A nanobody against a Bacillus NUDIX hydrolase

The starting design is a 126-residue nanobody that sits across a helix and a neighbouring strand of its target, a NUDIX hydrolase from an unclassified Bacillus.

Target sequence: MNNSIVLVVSVSIIRDEKILMIEENRPFAINKWNFPSGRIEKNEKIIVAAIREVKEETGLDVTLNHTTGVYNFTSDSNDQVILFHFIGEITDAEVNLGEEEIIDFKWINSAAILAMSDETLRNAKVIKQITNNILHKNFFSTAIFNKELLLH

Starting nanobody: DVQLVESGGGLVQAGGSLRLSCAASGFTLEIFYSYWGRQAPGKGREWVSGIDDDSSSTAYASSVKGRFTISRDNAKNTLYLQMNNLKPEDTALYYCVKIVVETSSSGRDARYYPYWGQGTQVTVSS

Structure prediction before any mutation:
Amino acid sequence: MNNSIVLVVSVSIIRDEKILMIEENRPFAINKWNFPSGRIEKNEKIIVAAIREVKEETGLDVTLNHTTGVYNFTSDSNDQVILFHFIGEITDAEVNLGEEEIIDFKWINSAAILAMSDETLRNAKVIKQITNNILHKNFFSTAIFNKELLLH
Amino acid sequence: DVQLVESGGGLVQAGGSLRLSCAASGFTLEIFYSYWGRQAPGKGREWVSGIDDDSSSTAYASSVKGRFTISRDNAKNTLYLQMNNLKPEDTALYYCVKIVVETSSSGRDARYYPYWGQGTQVTVSS
């Protein structure tokens, strides 16, 4: 309870210069758009968490090929979040929303995301910061993630 | 060709046990991680249990911890899931996943790919 920092992965899946967004219906995120994302579980590898969250939320099997880096921000729910963001491409084309709280999806280009009103986005500032990095192709290799030395 | 073939599913009464197997063949890239997932009727896909390829470190979803055990036999290229004290809510299609890593010749680029099988059905009657 006294740990106020939340560790999160997020994936922007890019196809034909459009980015997949999902619409959430959760506390602090009612009818808000986000990238596929979720918490890293205890003893879970960062890369595994990213692939798992995409699969759980969208049904997509994602190939992770880049990172735009790490984001440190205060969330809409007033938590400090450390977010590891990845660029992915898909191995199939069909989104299959897999969680009750994920109610819609769309493919949308970077400029359109930047033009969305902040109130329609979950954690709008970080979403737009990420989107700017994608627009400017500020991509780094996933090889920056060293072999994880987790204990069970 | 890369293949993952699951087996060992079936119909079992609550409180019973099953052992799932996932036979792997055809992998030429380094396997980074292996795990079992499941998809219950009308629900999203759930991660169940994973095992590191290099350290044998294991992890479990809270809903199955203490009841399920993941293991592997490297000589047979086979991943296992021992499922004990099964409950009706464990009813699902169970599939194994292997995440491979492809590293560039320079070592400066890496890409992570999941491969999965078709799954094996587990049905737990009350």

Numbering is sequential along each chain, with no antibody scheme applied. All structures and binding effects here are computed predictions, not experimental findings.

The binder's Phe32 and Tyr33 in CDR1, Trp47 in the framework and Ile99 in CDR3 cover the target helix that carries Ile47, Val48, Ile51 and Arg52. In CDR2, Asp52 and Asp54 form salt bridges with the target's Lys45 and Lys147, respectively. The far end of CDR3 runs beside the target strand from Thr63 to Asn65, with the binder's Tyr112 hydrogen-bonded to Leu64, backbone to backbone. Each candidate adds binder mutations to the running best, initially this design.

1. Following Phe32 to Tyr and Asp54 to Glu, predicted binding is essentially unaltered. The new tyrosine still lies against the target's Lys45 and Ile47 but leaves Val48, which the binder's Ile99 picks up. The glutamate only grazes the target's Lys147, so keeping the charge does not keep the salt bridge. Neither mutation is carried forward.

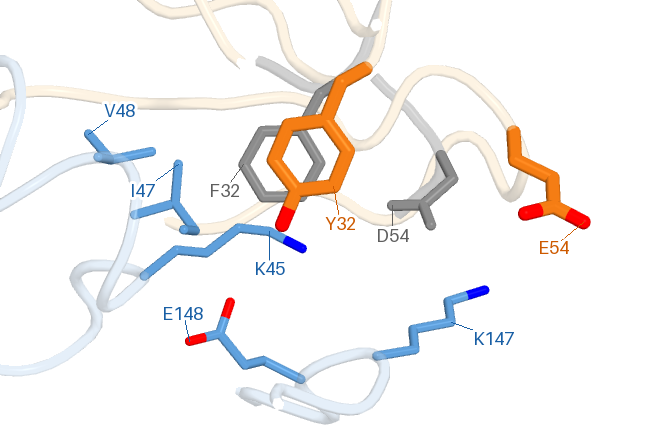
Phe32 to Tyr and Asp54 to Glu near the target's Lys45, Ile47, Val48 and Lys147, with old side chains gray, new ones orange and target residues blue. Dashes in these pictures mark polar contacts in a single prediction; the description keeps to bonds found in a majority of the models.

2. In the variant with Ser57 to Tyr and Pro114 to Asn, the modelled interaction is weakened. Position 57 trades the target's His152 for Leu149 and Leu151. Position 114 leaves the target's Asp61, touches Ile51 and hydrogen-bonds to the Val62 backbone. These new contacts bring no net benefit, but either mutation could be responsible, and both are dropped.

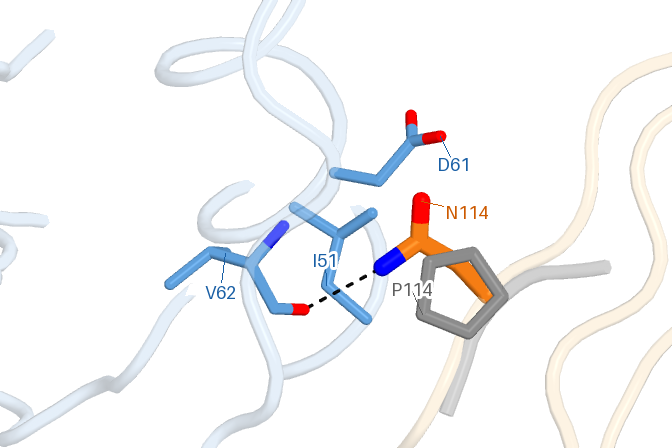
Pro114 to Asn beside the target's Ile51, Asp61 and Val62.

3. With the running best as the baseline, Tyr113 to Trp and Pro114 to Leu sharply lower predicted affinity. The original residues rest on the target's Thr63 and Asp61, whereas the variant cannot be placed reliably on the target. Extra bulk or the loss of proline's backbone restraint might disturb CDR3, though no contacts are available to check this.

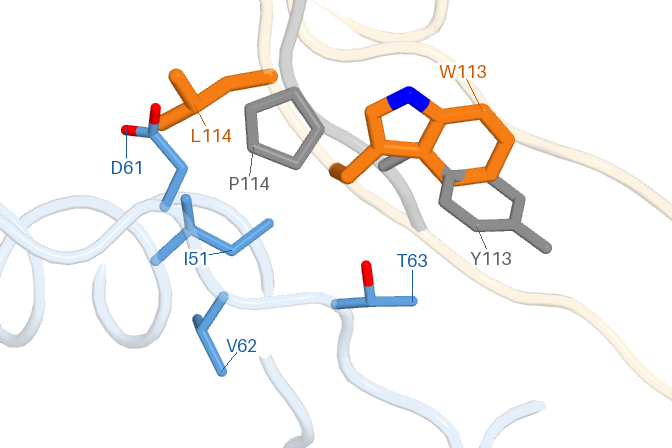
Pro114 to Leu and Tyr113 to Trp with the target's Ile51, Asp61, Val62 and Thr63.

4. Asp52 to Thr with Tyr112 to Val brings a large predicted loss in complex formation. One mutation removes the charge that pairs with the target's Lys45, and the other removes the ring lying against its Ile47 and Thr142. No dependable binding geometry emerges, and the starting design remains the running best.

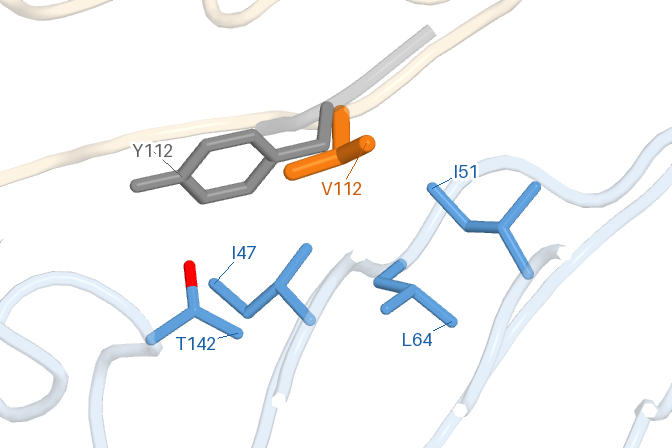
Tyr112 to Val among the target's Ile47, Ile51, Leu64 and Thr142.

5. Following Ser55 to Thr, predicted binding is enhanced. The serine has no consistent contact, while the threonine brushes the target's Lys45, Leu150 and His152. Its added methyl may fill a little space or steady CDR2, although such light contacts are a thin explanation. This candidate becomes the running best.

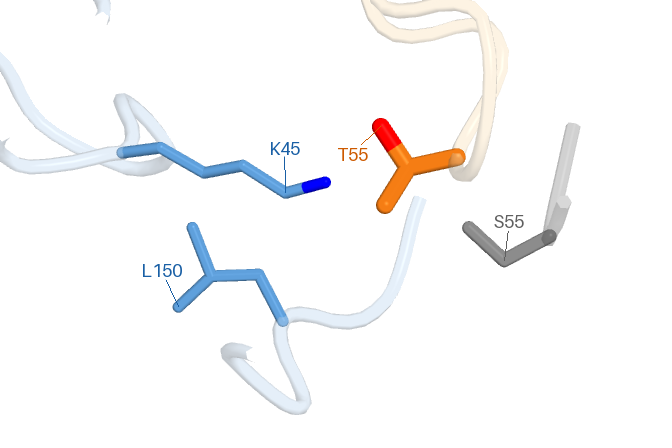
Ser55 to Thr near the target's Lys45 and Leu150.

6. With Thr55 back to Ser and Tyr113 to Phe, the computed interaction is weakened. The serine keeps only a glancing contact with the target's His152, and the binder's Asp52 loses its salt bridge to Lys45. The phenylalanine meets the target's Thr63 as the tyrosine does. Given the previous candidate, the reversion is the likelier cause, so Thr55 stays.

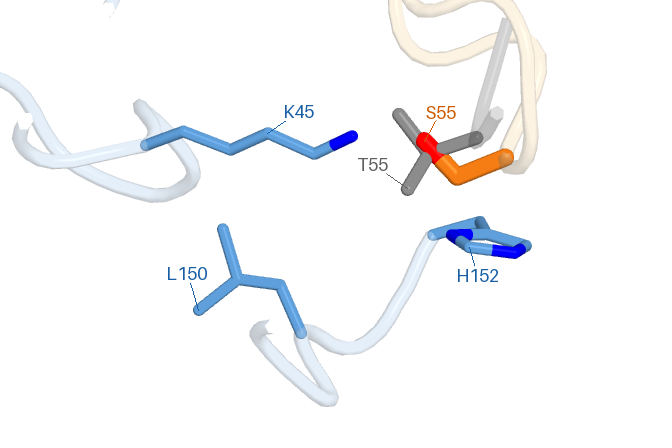
Thr55 to Ser near the target's Lys45, Leu150 and His152.

7. Against the running best, Asp52 to Thr, Arg111 to Gly and Pro114 to Leu greatly lower predicted affinity. They remove the charges that pair with the target's Lys45 and Glu89, along with the proline ring against its Asp61 and Thr63. The variant has no trustworthy placement, and the three contributions cannot be separated.

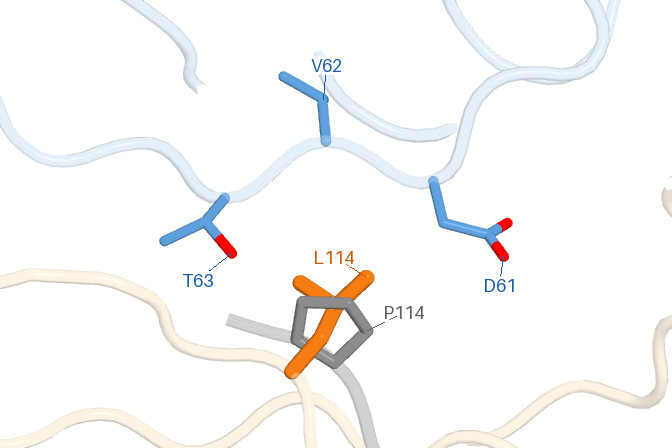
Pro114 to Leu beside the target's Asp61, Val62 and Thr63.

8. Ala110 to Lys with Arg111 to Leu makes no real difference to predicted complex formation. The lysine keeps the hydrogen bond to the target's Thr142 and the contact with Ala143, but not the bond to Ser141. The leucine gives up the Glu89 salt bridge and lies on the target's Thr63 and Asn65. That bridge therefore looks dispensable, though the running best is unchanged.

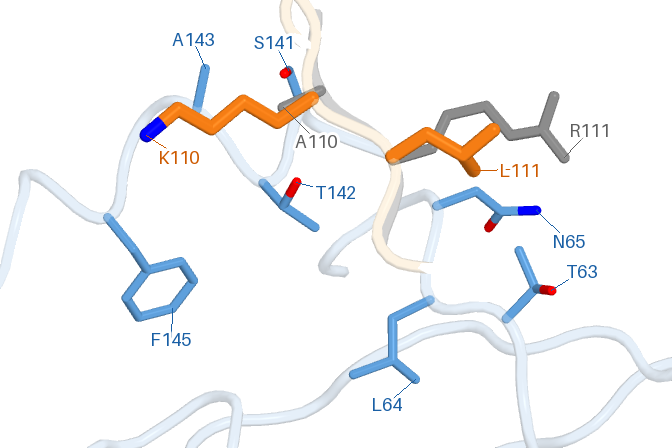
Ala110 to Lys and Arg111 to Leu with the target's Thr63, Asn65, Ser141, Thr142 and Ala143.

9. Following Ala110 to Gly, modelled binding is about the same. The contact with the target's Ala143 and the hydrogen bond to Ser141 disappear, while the backbone bond to Thr142 survives. The alanine methyl appears to contribute little, but removing it gains nothing, and alanine stays.

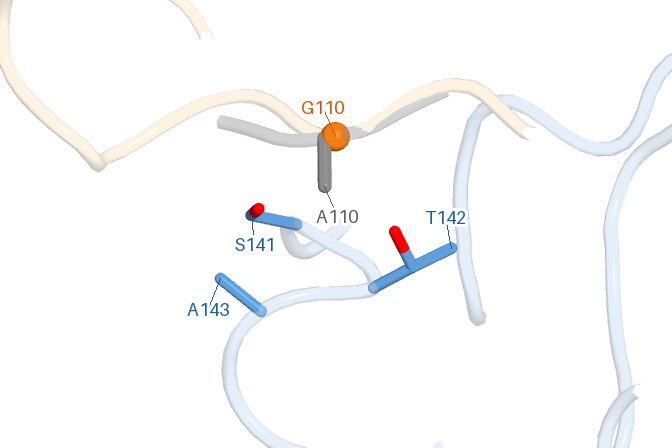
Ala110 to Gly beside the target's Ser141, Thr142 and Ala143.

10. In the variant with Asp54 to Thr, Tyr112 to Phe and Pro114 to Ile, the predicted interaction is severely weakened. The aspartate, which bridges to the target's Lys45 and Lys147 in the running best, is lost together with the tyrosine hydroxyl and the proline ring. No credible complex results. Keeping an aromatic ring at 112 is not enough in this combination.

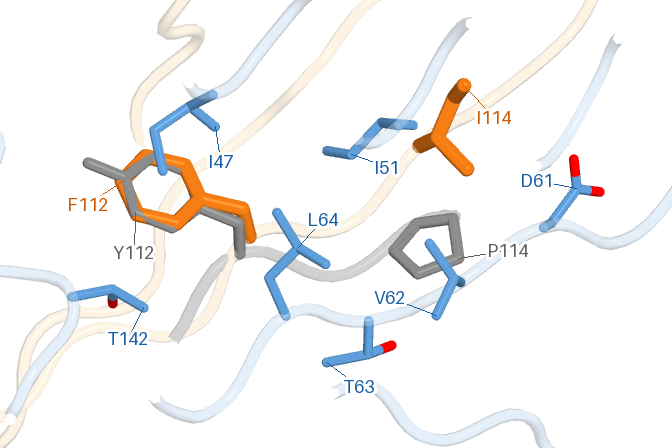
Tyr112 to Phe and Pro114 to Ile with the target's Ile47, Asp61, Thr63, Leu64 and Thr142.

11. Relative to the running best, Thr55 to Ala, Tyr112 to Pro and Pro114 to Thr lower expected affinity steeply. Again the binder's placement is uncertain. Proline has no amide hydrogen, so at 112 it could disrupt backbone pairing with the target's Leu64. The light contacts of Thr55 and the ring at 114 are also at stake, so that is only one possible cause.

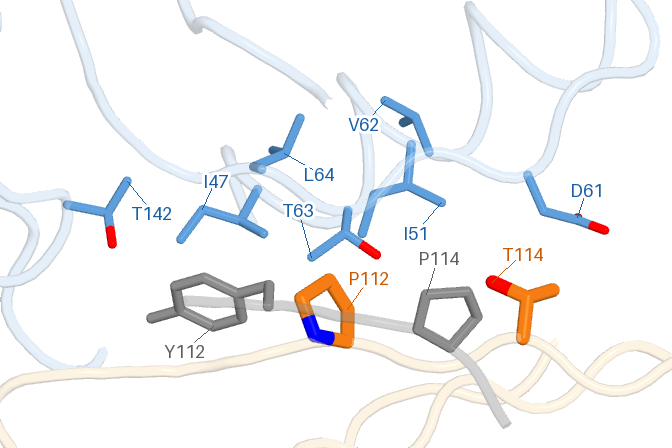
Tyr112 to Pro and Pro114 to Thr with the target's Ile47, Asp61, Thr63, Leu64 and Thr142.

12. Ala110 to Thr leaves predicted complex formation much as it is. The backbone hydrogen bonds to the target's Ser141 and Thr142 persist, as does the contact with Ala143. With lysine and glycine also tolerated, this position seems to work mainly through its backbone. The mutation is not kept.

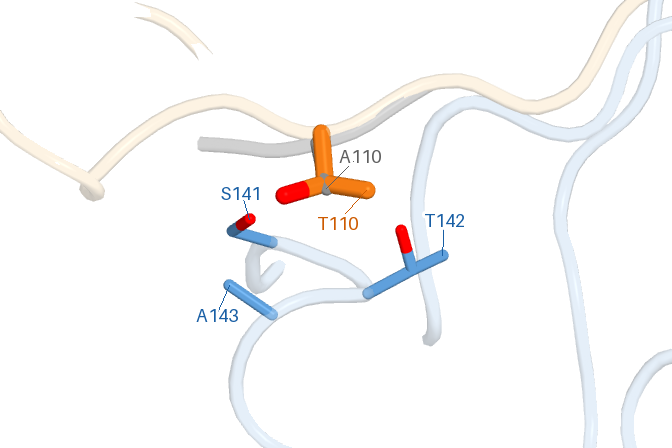
Ala110 to Thr beside the target's Ser141, Thr142 and Ala143.

13. Following Phe32 to Val, Arg108 to Thr and Tyr113 to Phe, predicted binding is reduced. The valine leaves the target's Ile47 and Val48 and only skims Lys45, while the binder's Asp54 and Thr55 settle against Lys45 and Leu150. Positions 108 and 113 keep their contacts with the target's Ser141 and Thr63. The clearest loss of contact is at 32, but that does not establish the cause. All three are dropped.

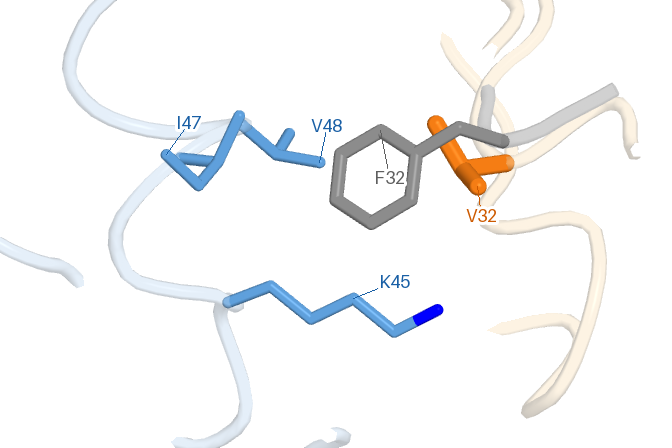
Phe32 to Val facing the target's Lys45, Ile47 and Val48.

14. In the Asp52 to Thr variant, the modelled interaction is weakened. The aspartate both rests against the target's Lys45 and pairs with its charge, whereas the neutral threonine hardly reaches it. This isolated mutation argues for keeping the salt bridge. The loss is smaller than in candidates 4 and 7, suggesting that their other mutations also contribute.

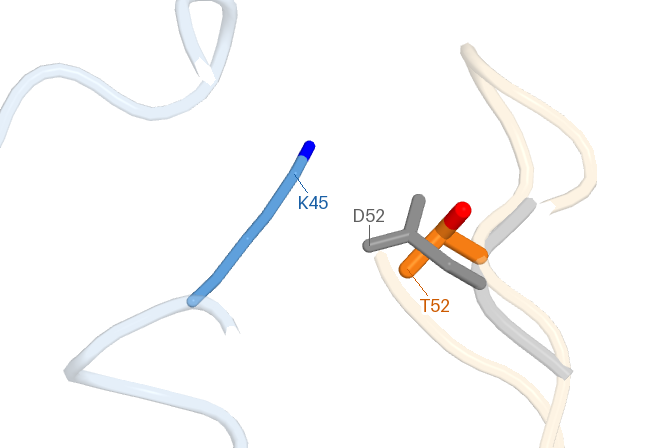
Asp52 to Thr opposite the target's Lys45.

15. With the running best as the baseline, Asp109 to Glu and Tyr113 to Ser raise predicted affinity. Either acid at 109 only grazes the target's Ser141 and Ala143. The serine has less contact with the target's Thr63 than the tyrosine does, while the binder's Pro114 gains Val62. CDR3 may be seated slightly differently, but the contacts do not clearly explain the gain. Both mutations enter the running best.

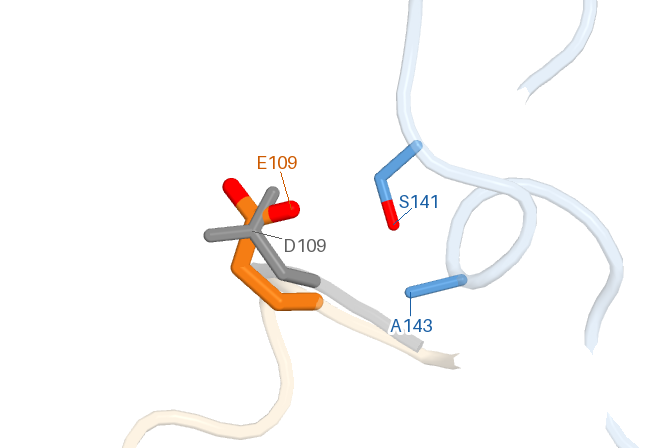
Asp109 to Glu near the target's Ser141 and Ala143.

16. Phe32 to Ala, Ser57 to Arg and Arg111 to Trp together bring a predicted gain in complex formation. Where the serine only brushes the target's Asn43, the arginine forms salt bridges with Glu41 and Glu44, hydrogen-bonds to the Lys42 backbone and lies along Asn43 and Glu44. The tryptophan trades the target's Thr63 and Glu89 for Asn65, and the alanine keeps just a light touch on Val48. Elsewhere, the binder's Glu30 pairs with Lys147, its Gly44 and Arg45 hydrogen-bond to Asn96, and Arg45 no longer sits near the like-charged Lys55. A cation suits the acidic loop, but no mutation is isolated here. All three join the running best.

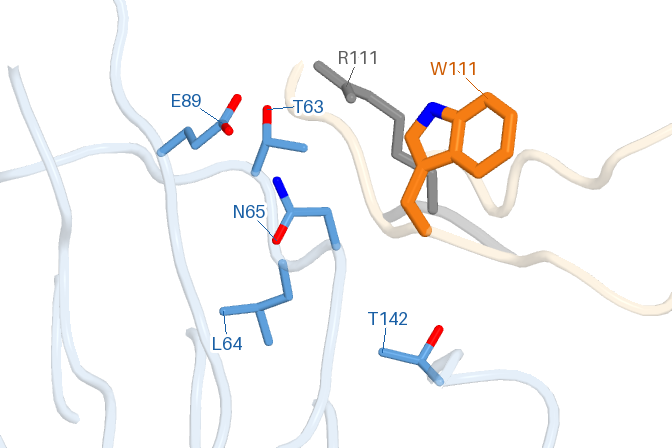
Arg111 to Trp with the target's Thr63, Leu64, Asn65 and Glu89.

17. Following Ser34 to Glu, computed binding is essentially unaltered. Neither side chain makes lasting contact with the target, so the added charge has no partner there. The binder's Asp54 loses its bridge to Lys147 and its Arg57 comes near the target's like-charged Arg52, without evident cost. Serine is retained.

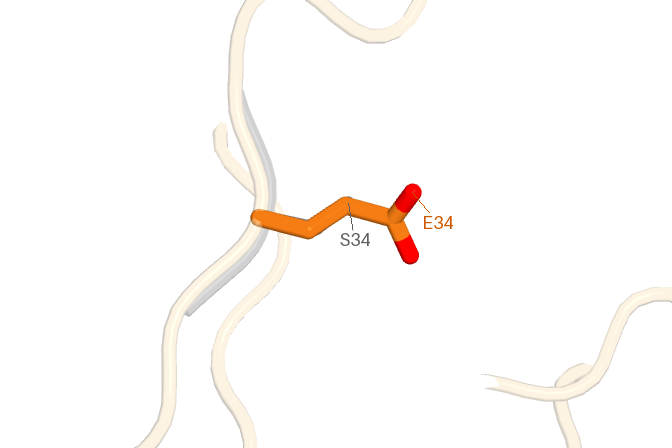
Ser34 to Glu, with no target residue close enough to be drawn.

18. In the variant with Asp54 to Ser and Arg108 to Thr, the predicted interaction is preserved. The serine replaces salt bridges to the target's Lys45 and Lys147 with a hydrogen bond to Lys45. The binder's Glu30 also loses Lys147, and its Arg57 approaches the target's Arg52. Position 108 keeps its backbone bond to the target's Ser141. Pairing with Lys147 thus seems optional, but neither mutation is adopted.

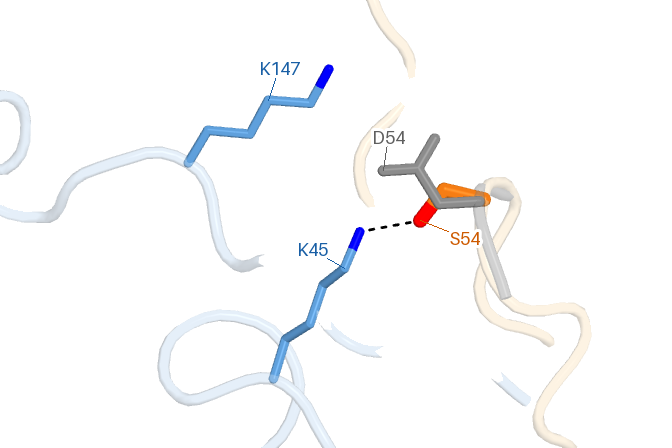
Asp54 to Ser near the target's Lys45 and Lys147.

The overall best is candidate 16, which carries Phe32 to Ala, Ser55 to Thr, Ser57 to Arg, Asp109 to Glu, Arg111 to Trp and Tyr113 to Ser. It is predicted to bind far better than the start, and its interface is modelled with confidence.

Final nanobody: DVQLVESGGGLVQAGGSLRLSCAASGFTLEIAYSYWGRQAPGKGREWVSGIDDDTSRTAYASSVKGRFTISRDNAKNTLYLQMNNLKPEDTALYYCVKIVVETSSSGREAWYSPYWGQGTQVTVSS

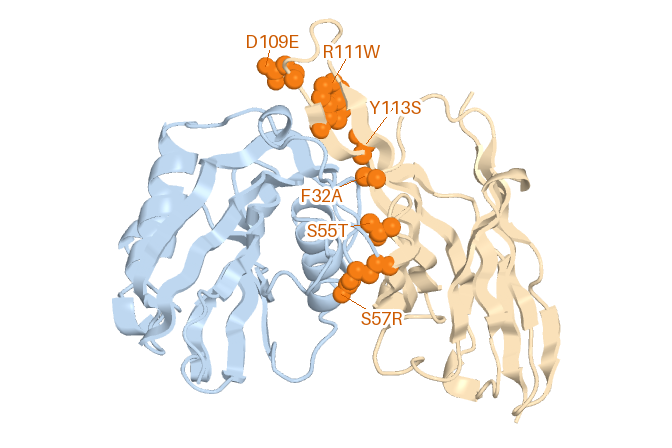
The whole final complex, with the target pale blue, the binder pale orange and side chains that differ from the start as orange spheres.

For this target, the predictions favor a CDR2 with an acid at 52 facing Lys45, and threonine over serine at 55, beside Leu150 and His152. Arginine at 57 complements the target's Glu41 and Glu44, although its evidence is shared with two other mutations. The target helix stays covered by the binder's Tyr33, Trp47 and Ile99, while the binder's Tyr35, Arg45 and Tyr95 offer polar partners to Asp61. None of these six is varied.

In CDR3, the predictions favor keeping Tyr112, with its ring against the target's Ile47 and Thr142 and its backbone paired with Leu64, and Pro114 against Asp61, Val62 and Thr63. Every candidate that replaces either fares worse, usually much worse, though neither is ever changed alone. Positions 108 and 110 seem to contribute mainly backbone hydrogen bonds and accept different side chains. Large aromatics are not required at 32 or 113, nor is a charge at 54 or 111. The changes to avoid are neutralizing Asp52 and disturbing Tyr112 or Pro114.